Student: How does a nanobody grip a site where hydrophobic side chains lie beside charged groups and exposed backbone? It has to cover the greasy patch while giving the polar groups partners. The target here is a CheW-like domain-containing protein from Pseudomonadales.

Its sequence is: MDRYFVLPFWLAGQHVAVSLDSVVRVLPALLWTPLPGAPDTVFGLVNVRGQVLPVVDLARRFAWPAAAPALWQPFLWLKTRQRELLVPVEAVEAAASCAAEDFSPAPHPQVPSAFLKGVVRTAEGLLLIQDVEQVLSDADEERLAEALVLARGAHGSD

The starting nanobody is: EVQLVESGGGVVQPGGSLRLSCAASGFTFSDSIMYWYRQAAGIERELIAMITSGGLYAYVDSVKGRFTISRDNSENTMYLQMNSLRAEDTGLYYCAARVKEGGGVNIYWGQGTLVTVSS

Tutor: Every structure and outcome we discuss is computed, and none has been confirmed by experiment. Numbering is sequential along each chain and follows no antibody scheme. The binder's CDR2 and nearby framework cover target F5, L7, L20 and V23, while CDR1 and CDR3 meet target D21. Each step mutates the parent, meaning the best design so far.

Student: Binder Y35 in CDR1 hydrogen-bonds to target D21. What does Y35D do?

Tutor: It ranks worse, and no reliable pose emerges. Aspartate probably gives up the hydrogen bond and brings a negative charge toward the target's carboxylate.

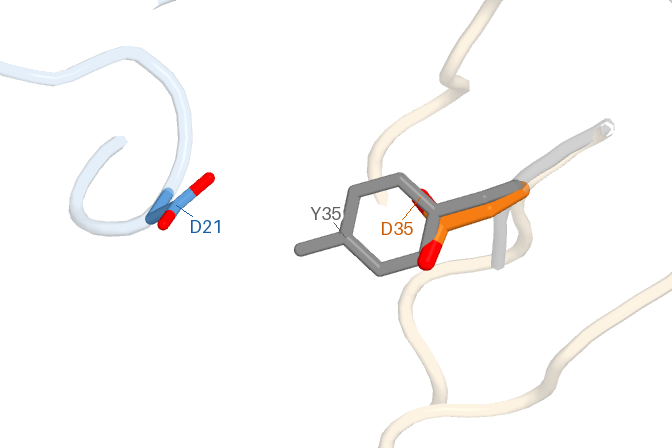
Y35D beside target D21, with the old side chain gray, the new one orange and target residues blue. Only one of the repeated predictions is pictured each time, with dashes for its possible hydrogen bonds; the discussion ignores those that don't recur across predictions.

Student: G55 in CDR2 only grazes target V24. What about G55L?

Tutor: It comes out far behind in the prediction, with the binder's placement uncertain. So light a contact doesn't explain that, though the loop may need a backbone shape that glycine adopts easily.

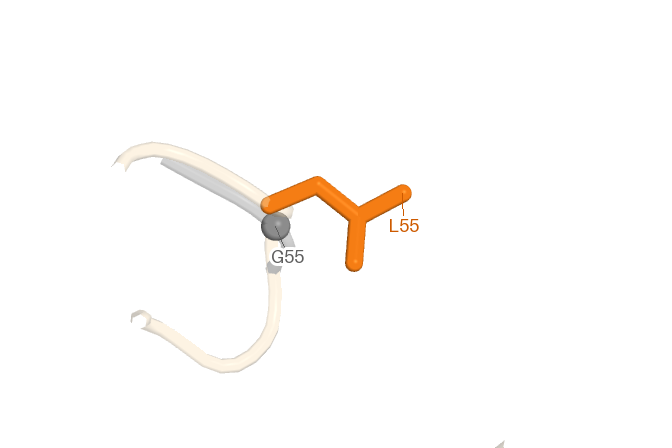
G55L, with no target residue near enough to draw.

Student: Binder A58 rests against target F5. How does A58N fare?

Tutor: The modelled interaction gets much weaker, and the pose is unreliable. Asparagine may be too large or too polar for the space beside that aromatic ring.

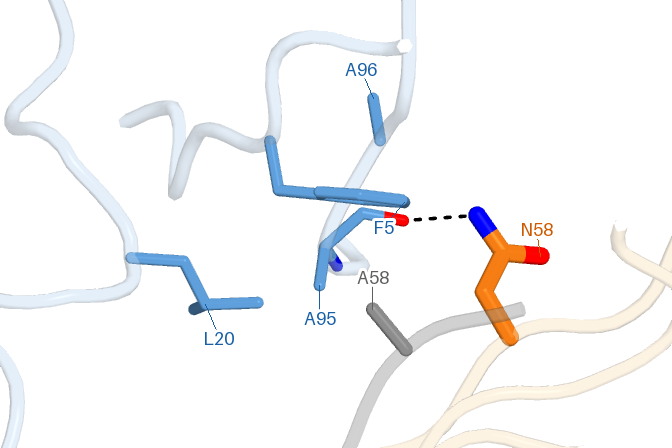
A58N with target F5, L20, A95 and A96.

Student: M50S changes a CDR2 residue lying against target F5 and L20. What happens?

Tutor: It ranks far worse, without a dependable pose. A short, polar serine presumably cannot fill the hydrophobic space that methionine spans.

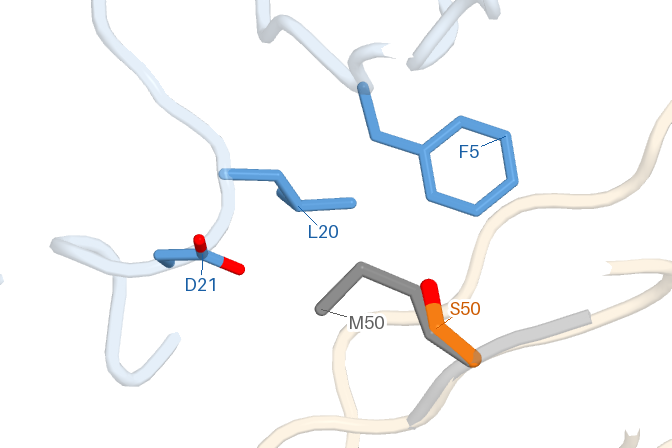
M50S laid onto the parent's pose, with target F5, L20 and D21.

Student: Binder T52 touches target L20 and V23 and hydrogen-bonds to the backbone of V24. And T52G?

Tutor: That falls far behind in the prediction, and no clear arrangement emerges. Threonine offers both a methyl for packing and a hydroxyl for bonding, so glycine likely forfeits both roles.

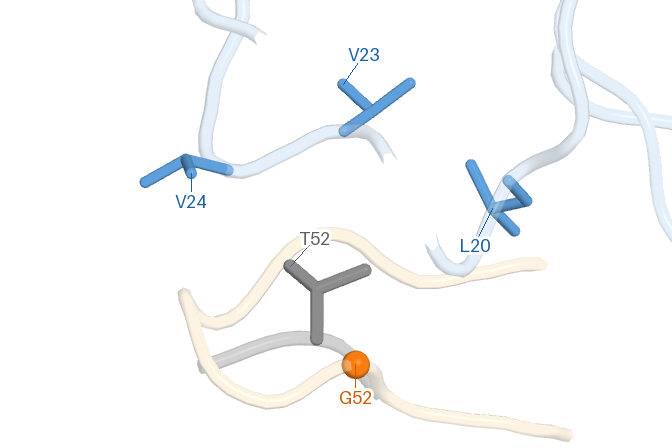
T52G with target L20, V23 and V24.

Student: I33 in CDR1 leans on target D21. Does I33L matter?

Tutor: The ranking is about the same, so the starting design remains the parent. Leucine also lies against D21, apparently doing the same job.

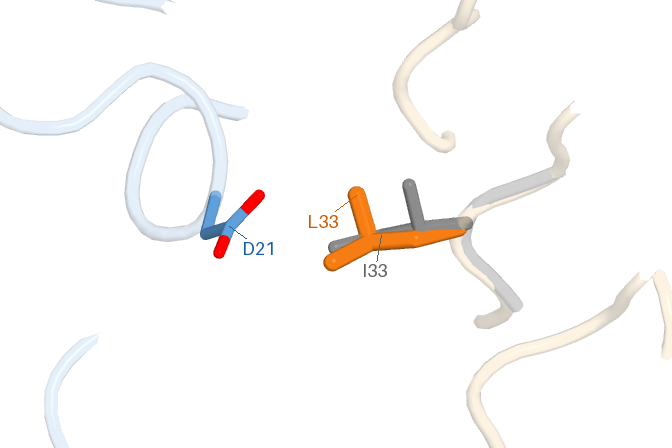
I33L beside target D21.

Student: Y57 in CDR2 just brushes target A95. What comes of Y57L?

Tutor: The modelled interaction gets stronger, and this variant becomes the parent. Leucine still only brushes A95, so the local contact doesn't explain the gain. Elsewhere, binder K100 gains a hydrogen bond to the backbone of target R81, which suggests an indirect effect.

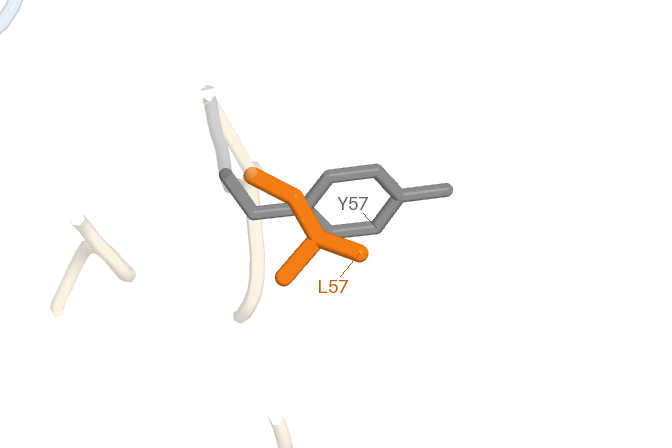
Y57L, with no target residue within drawing range.

Student: The backbone of binder G54 hydrogen-bonds to target R25 and to the backbone of V24. How about G54F?

Tutor: It ranks far worse and has no trustworthy pose. Backbone pairing brings the chains very close, probably leaving no room for a ring.

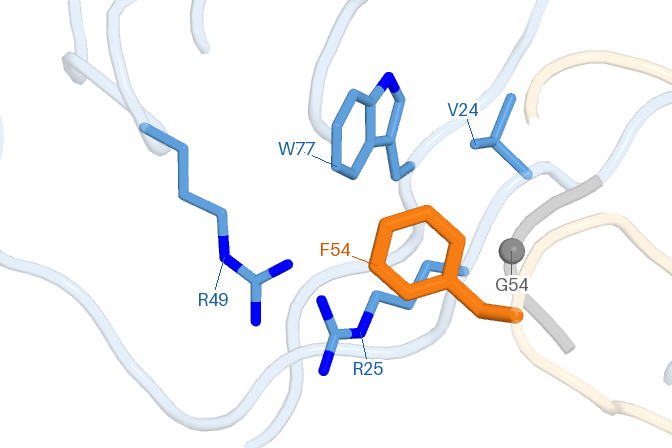
G54F with target V24, R25, R49 and W77.

Student: K100 in CDR3 now bonds to the backbone of target R81. What does K100Y do?

Tutor: It comes out ahead in the prediction and joins Y57L in the parent. The tyrosine hydrogen-bonds to the backbone of target D21 and rests against target K79. A neutral ring may suit the neighborhood of K79 and R81 better than another positive charge.

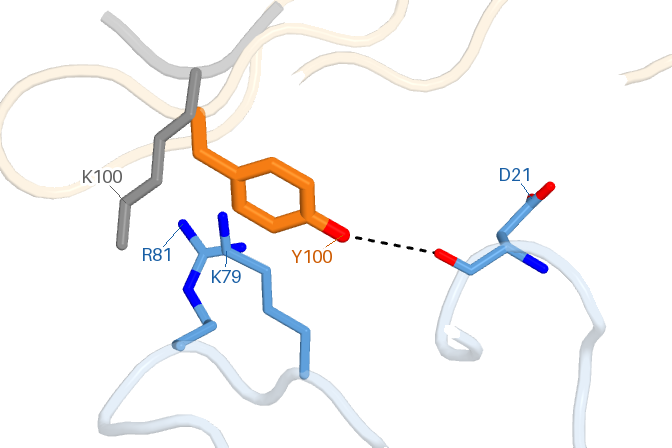
K100Y with target D21, K79 and R81.

Student: Binder M50 still contacts target F5 and L20. How does M50S fare in this parent?

Tutor: Again the modelled interaction gets much weaker, with no settled pose. The gains elsewhere apparently cannot replace that hydrophobic packing.

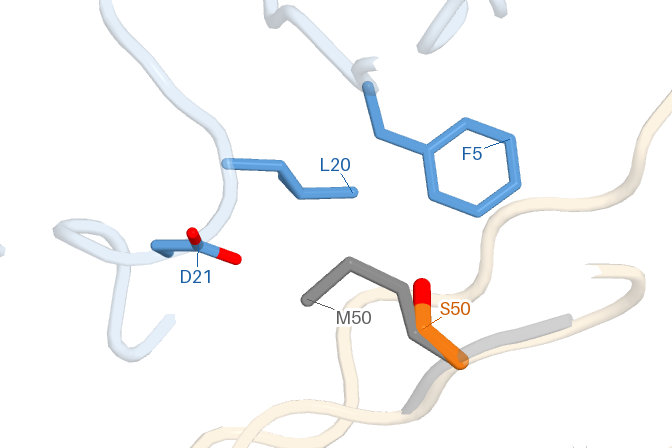
M50S overlaid on the parent's pose, near target F5, L20 and D21.

Student: And A58G, removing the binder methyl that meets target F5?

Tutor: It comes out roughly level, and the parent keeps alanine. Glycine makes only faint contact with target F5 and L20. Taken with A58N, this suggests that staying small matters more than the methyl itself.

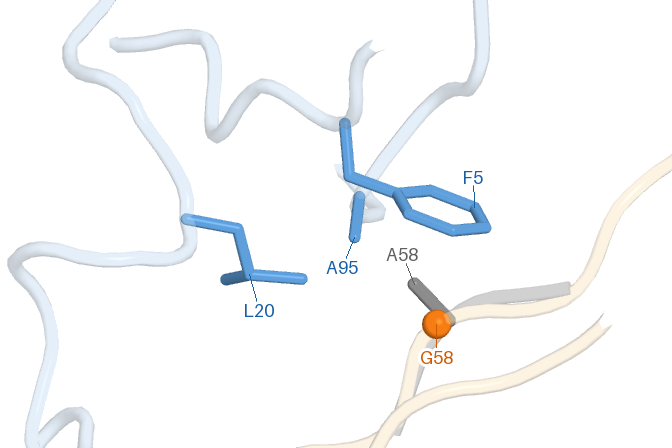
A58G with target F5, L20 and A95.

Student: What about G54W, at the glycine bonded to target V24 and R25?

Tutor: The prediction puts it far behind and cannot place the binder with confidence. Like phenylalanine, tryptophan probably obstructs the close approach of the backbones.

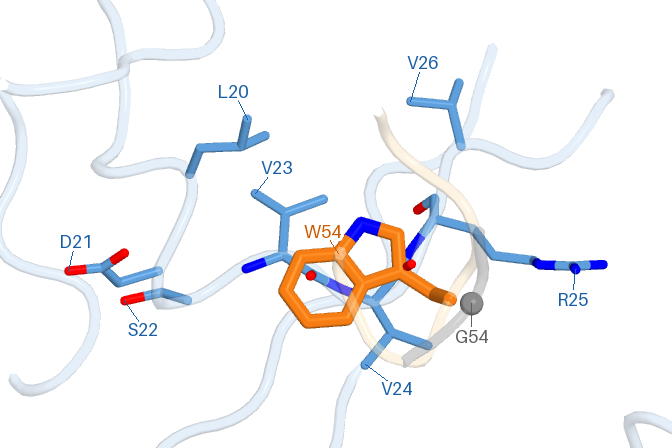
G54W laid onto the parent's pose, with target residues L20 through V26.

Student: Y35V replaces the binder tyrosine that bonds to target D21. Where does it rank?

Tutor: Worse than the parent. Valine makes no consistent target contact, and binder R98 loses its packing against D21. Since a neutral replacement also falls behind, tyrosine's reach and hydroxyl seem to matter, perhaps partly by positioning R98.

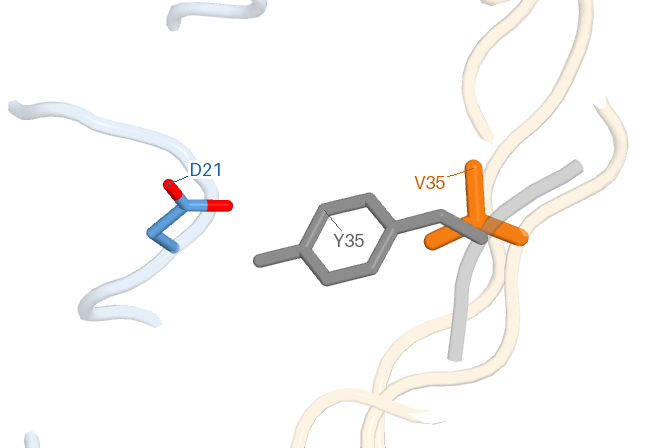
Y35V beside target D21.

Student: Binder L56 nestles among target L7, L20 and V23. What does L56F give?

Tutor: A much weaker modelled interaction, and an uncertain pose. Phenylalanine is hydrophobic too, so the likely problem is fitting a larger, flat ring into leucine's space.

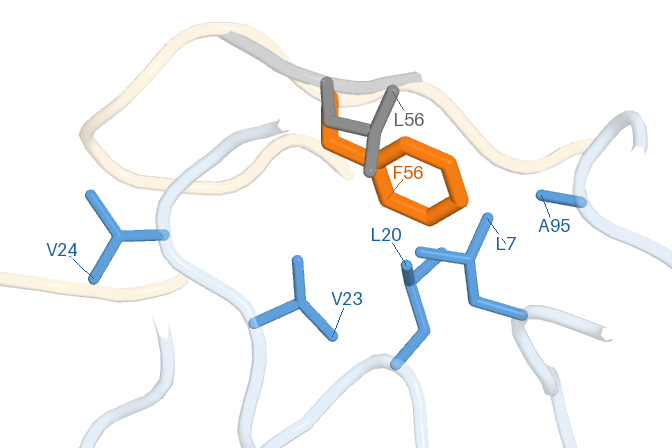
L56F laid onto the parent's pose, with target L7, L20, V23, V24 and A95.

Student: How does G54V do, where the binder backbone meets target V24 and R25?

Tutor: It ranks far worse, with no reliable placement. Even this smaller, branched side chain may crowd the target or strain the loop.

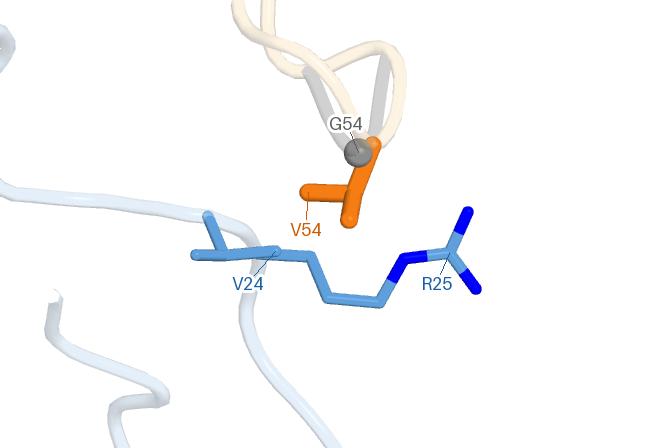
G54V with target V24 and R25.

Student: Binder L57 is in slight contact with target A95. And L57I?

Tutor: The ranking hardly moves, so leucine stays. Isoleucine grazes A95 too, and the position seems indifferent to where the side chain branches.

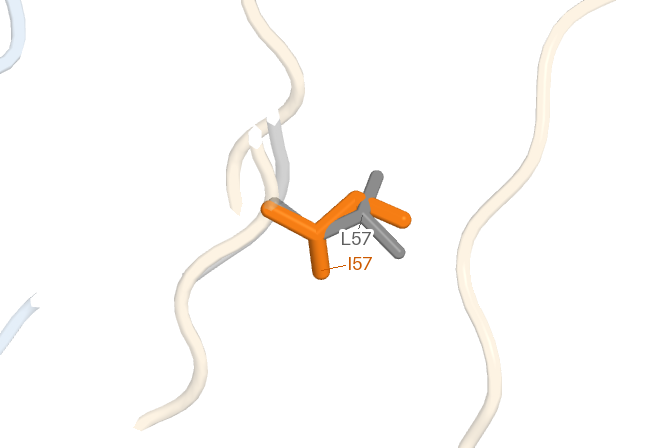
L57I, with no target residue close enough to show.

Student: What happens with I33P, at the CDR1 isoleucine against target D21?

Tutor: It ranks better and is carried into the parent. Proline only skims D21, so added contact is not the explanation. Its ring restricts the backbone and might hold CDR1 in a favorable shape.

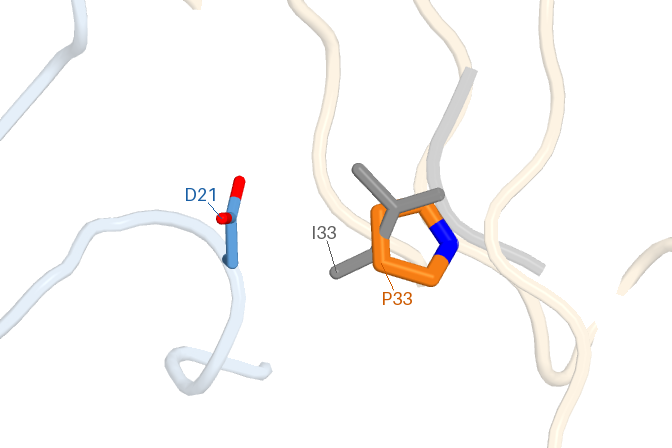
I33P beside target D21.

Student: In this parent, binder G54 pairs with the backbone of target V24. What does G54R do?

Tutor: It comes out far behind in the prediction. Arginine lies against target V24 and R25, and its backbone hydrogen-bonds to R25, but the backbone pairing with V24 is gone. The new contacts apparently cannot make up for that loss.

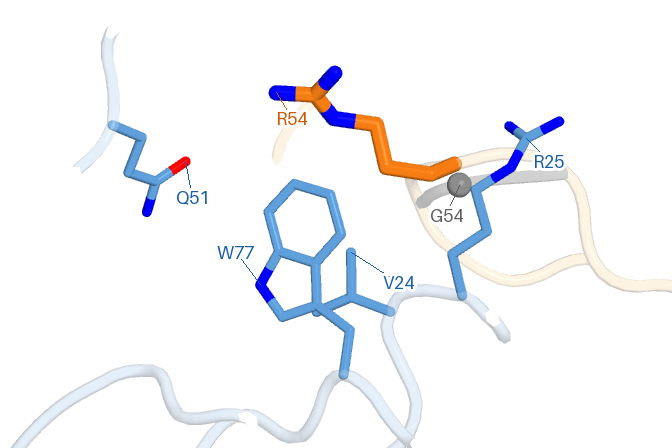
G54R with target V24, R25, Q51 and W77.

Student: Which design ranks best overall?

Tutor: The one carrying I33P+Y57L+K100Y, whose modelled interaction is far stronger than the starting design's and whose interface is predicted with confidence.

Its sequence is: EVQLVESGGGVVQPGGSLRLSCAASGFTFSDSPMYWYRQAAGIERELIAMITSGGLLAYVDSVKGRFTISRDNSENTMYLQMNSLRAEDTGLYYCAARVYEGGGVNIYWGQGTLVTVSS

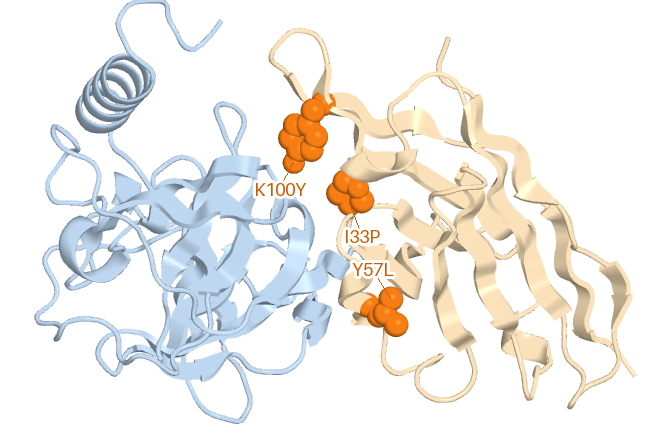
The whole final complex, with the target pale blue, the binder pale orange and the side chains that differ from the start as orange spheres.

Student: So what does this target want from a binder?

Tutor: The predictions favor a closely fitted hydrophobic surface over target F5, L7, L20 and V23. In the binder, that means a long, flexible M50, an aliphatic L56 and a small residue at 58, with framework L47 and V60 also covering F5. The backbone of target V24 takes hydrogen bonds from binder T52 and G54, and glycine is favored at both 54 and 55.

On the polar side, they favor binder Y35 hydrogen-bonding to target D21, binder R98 forming a salt bridge with it, and the ring of binder Y100 against target K79. Proline at 33 and leucine or isoleucine at 57 are favored despite making little contact. The changes to avoid, by these predictions, are adding side chains to that glycine pair, enlarging 56 or 58, and shortening 35, 50 or 52.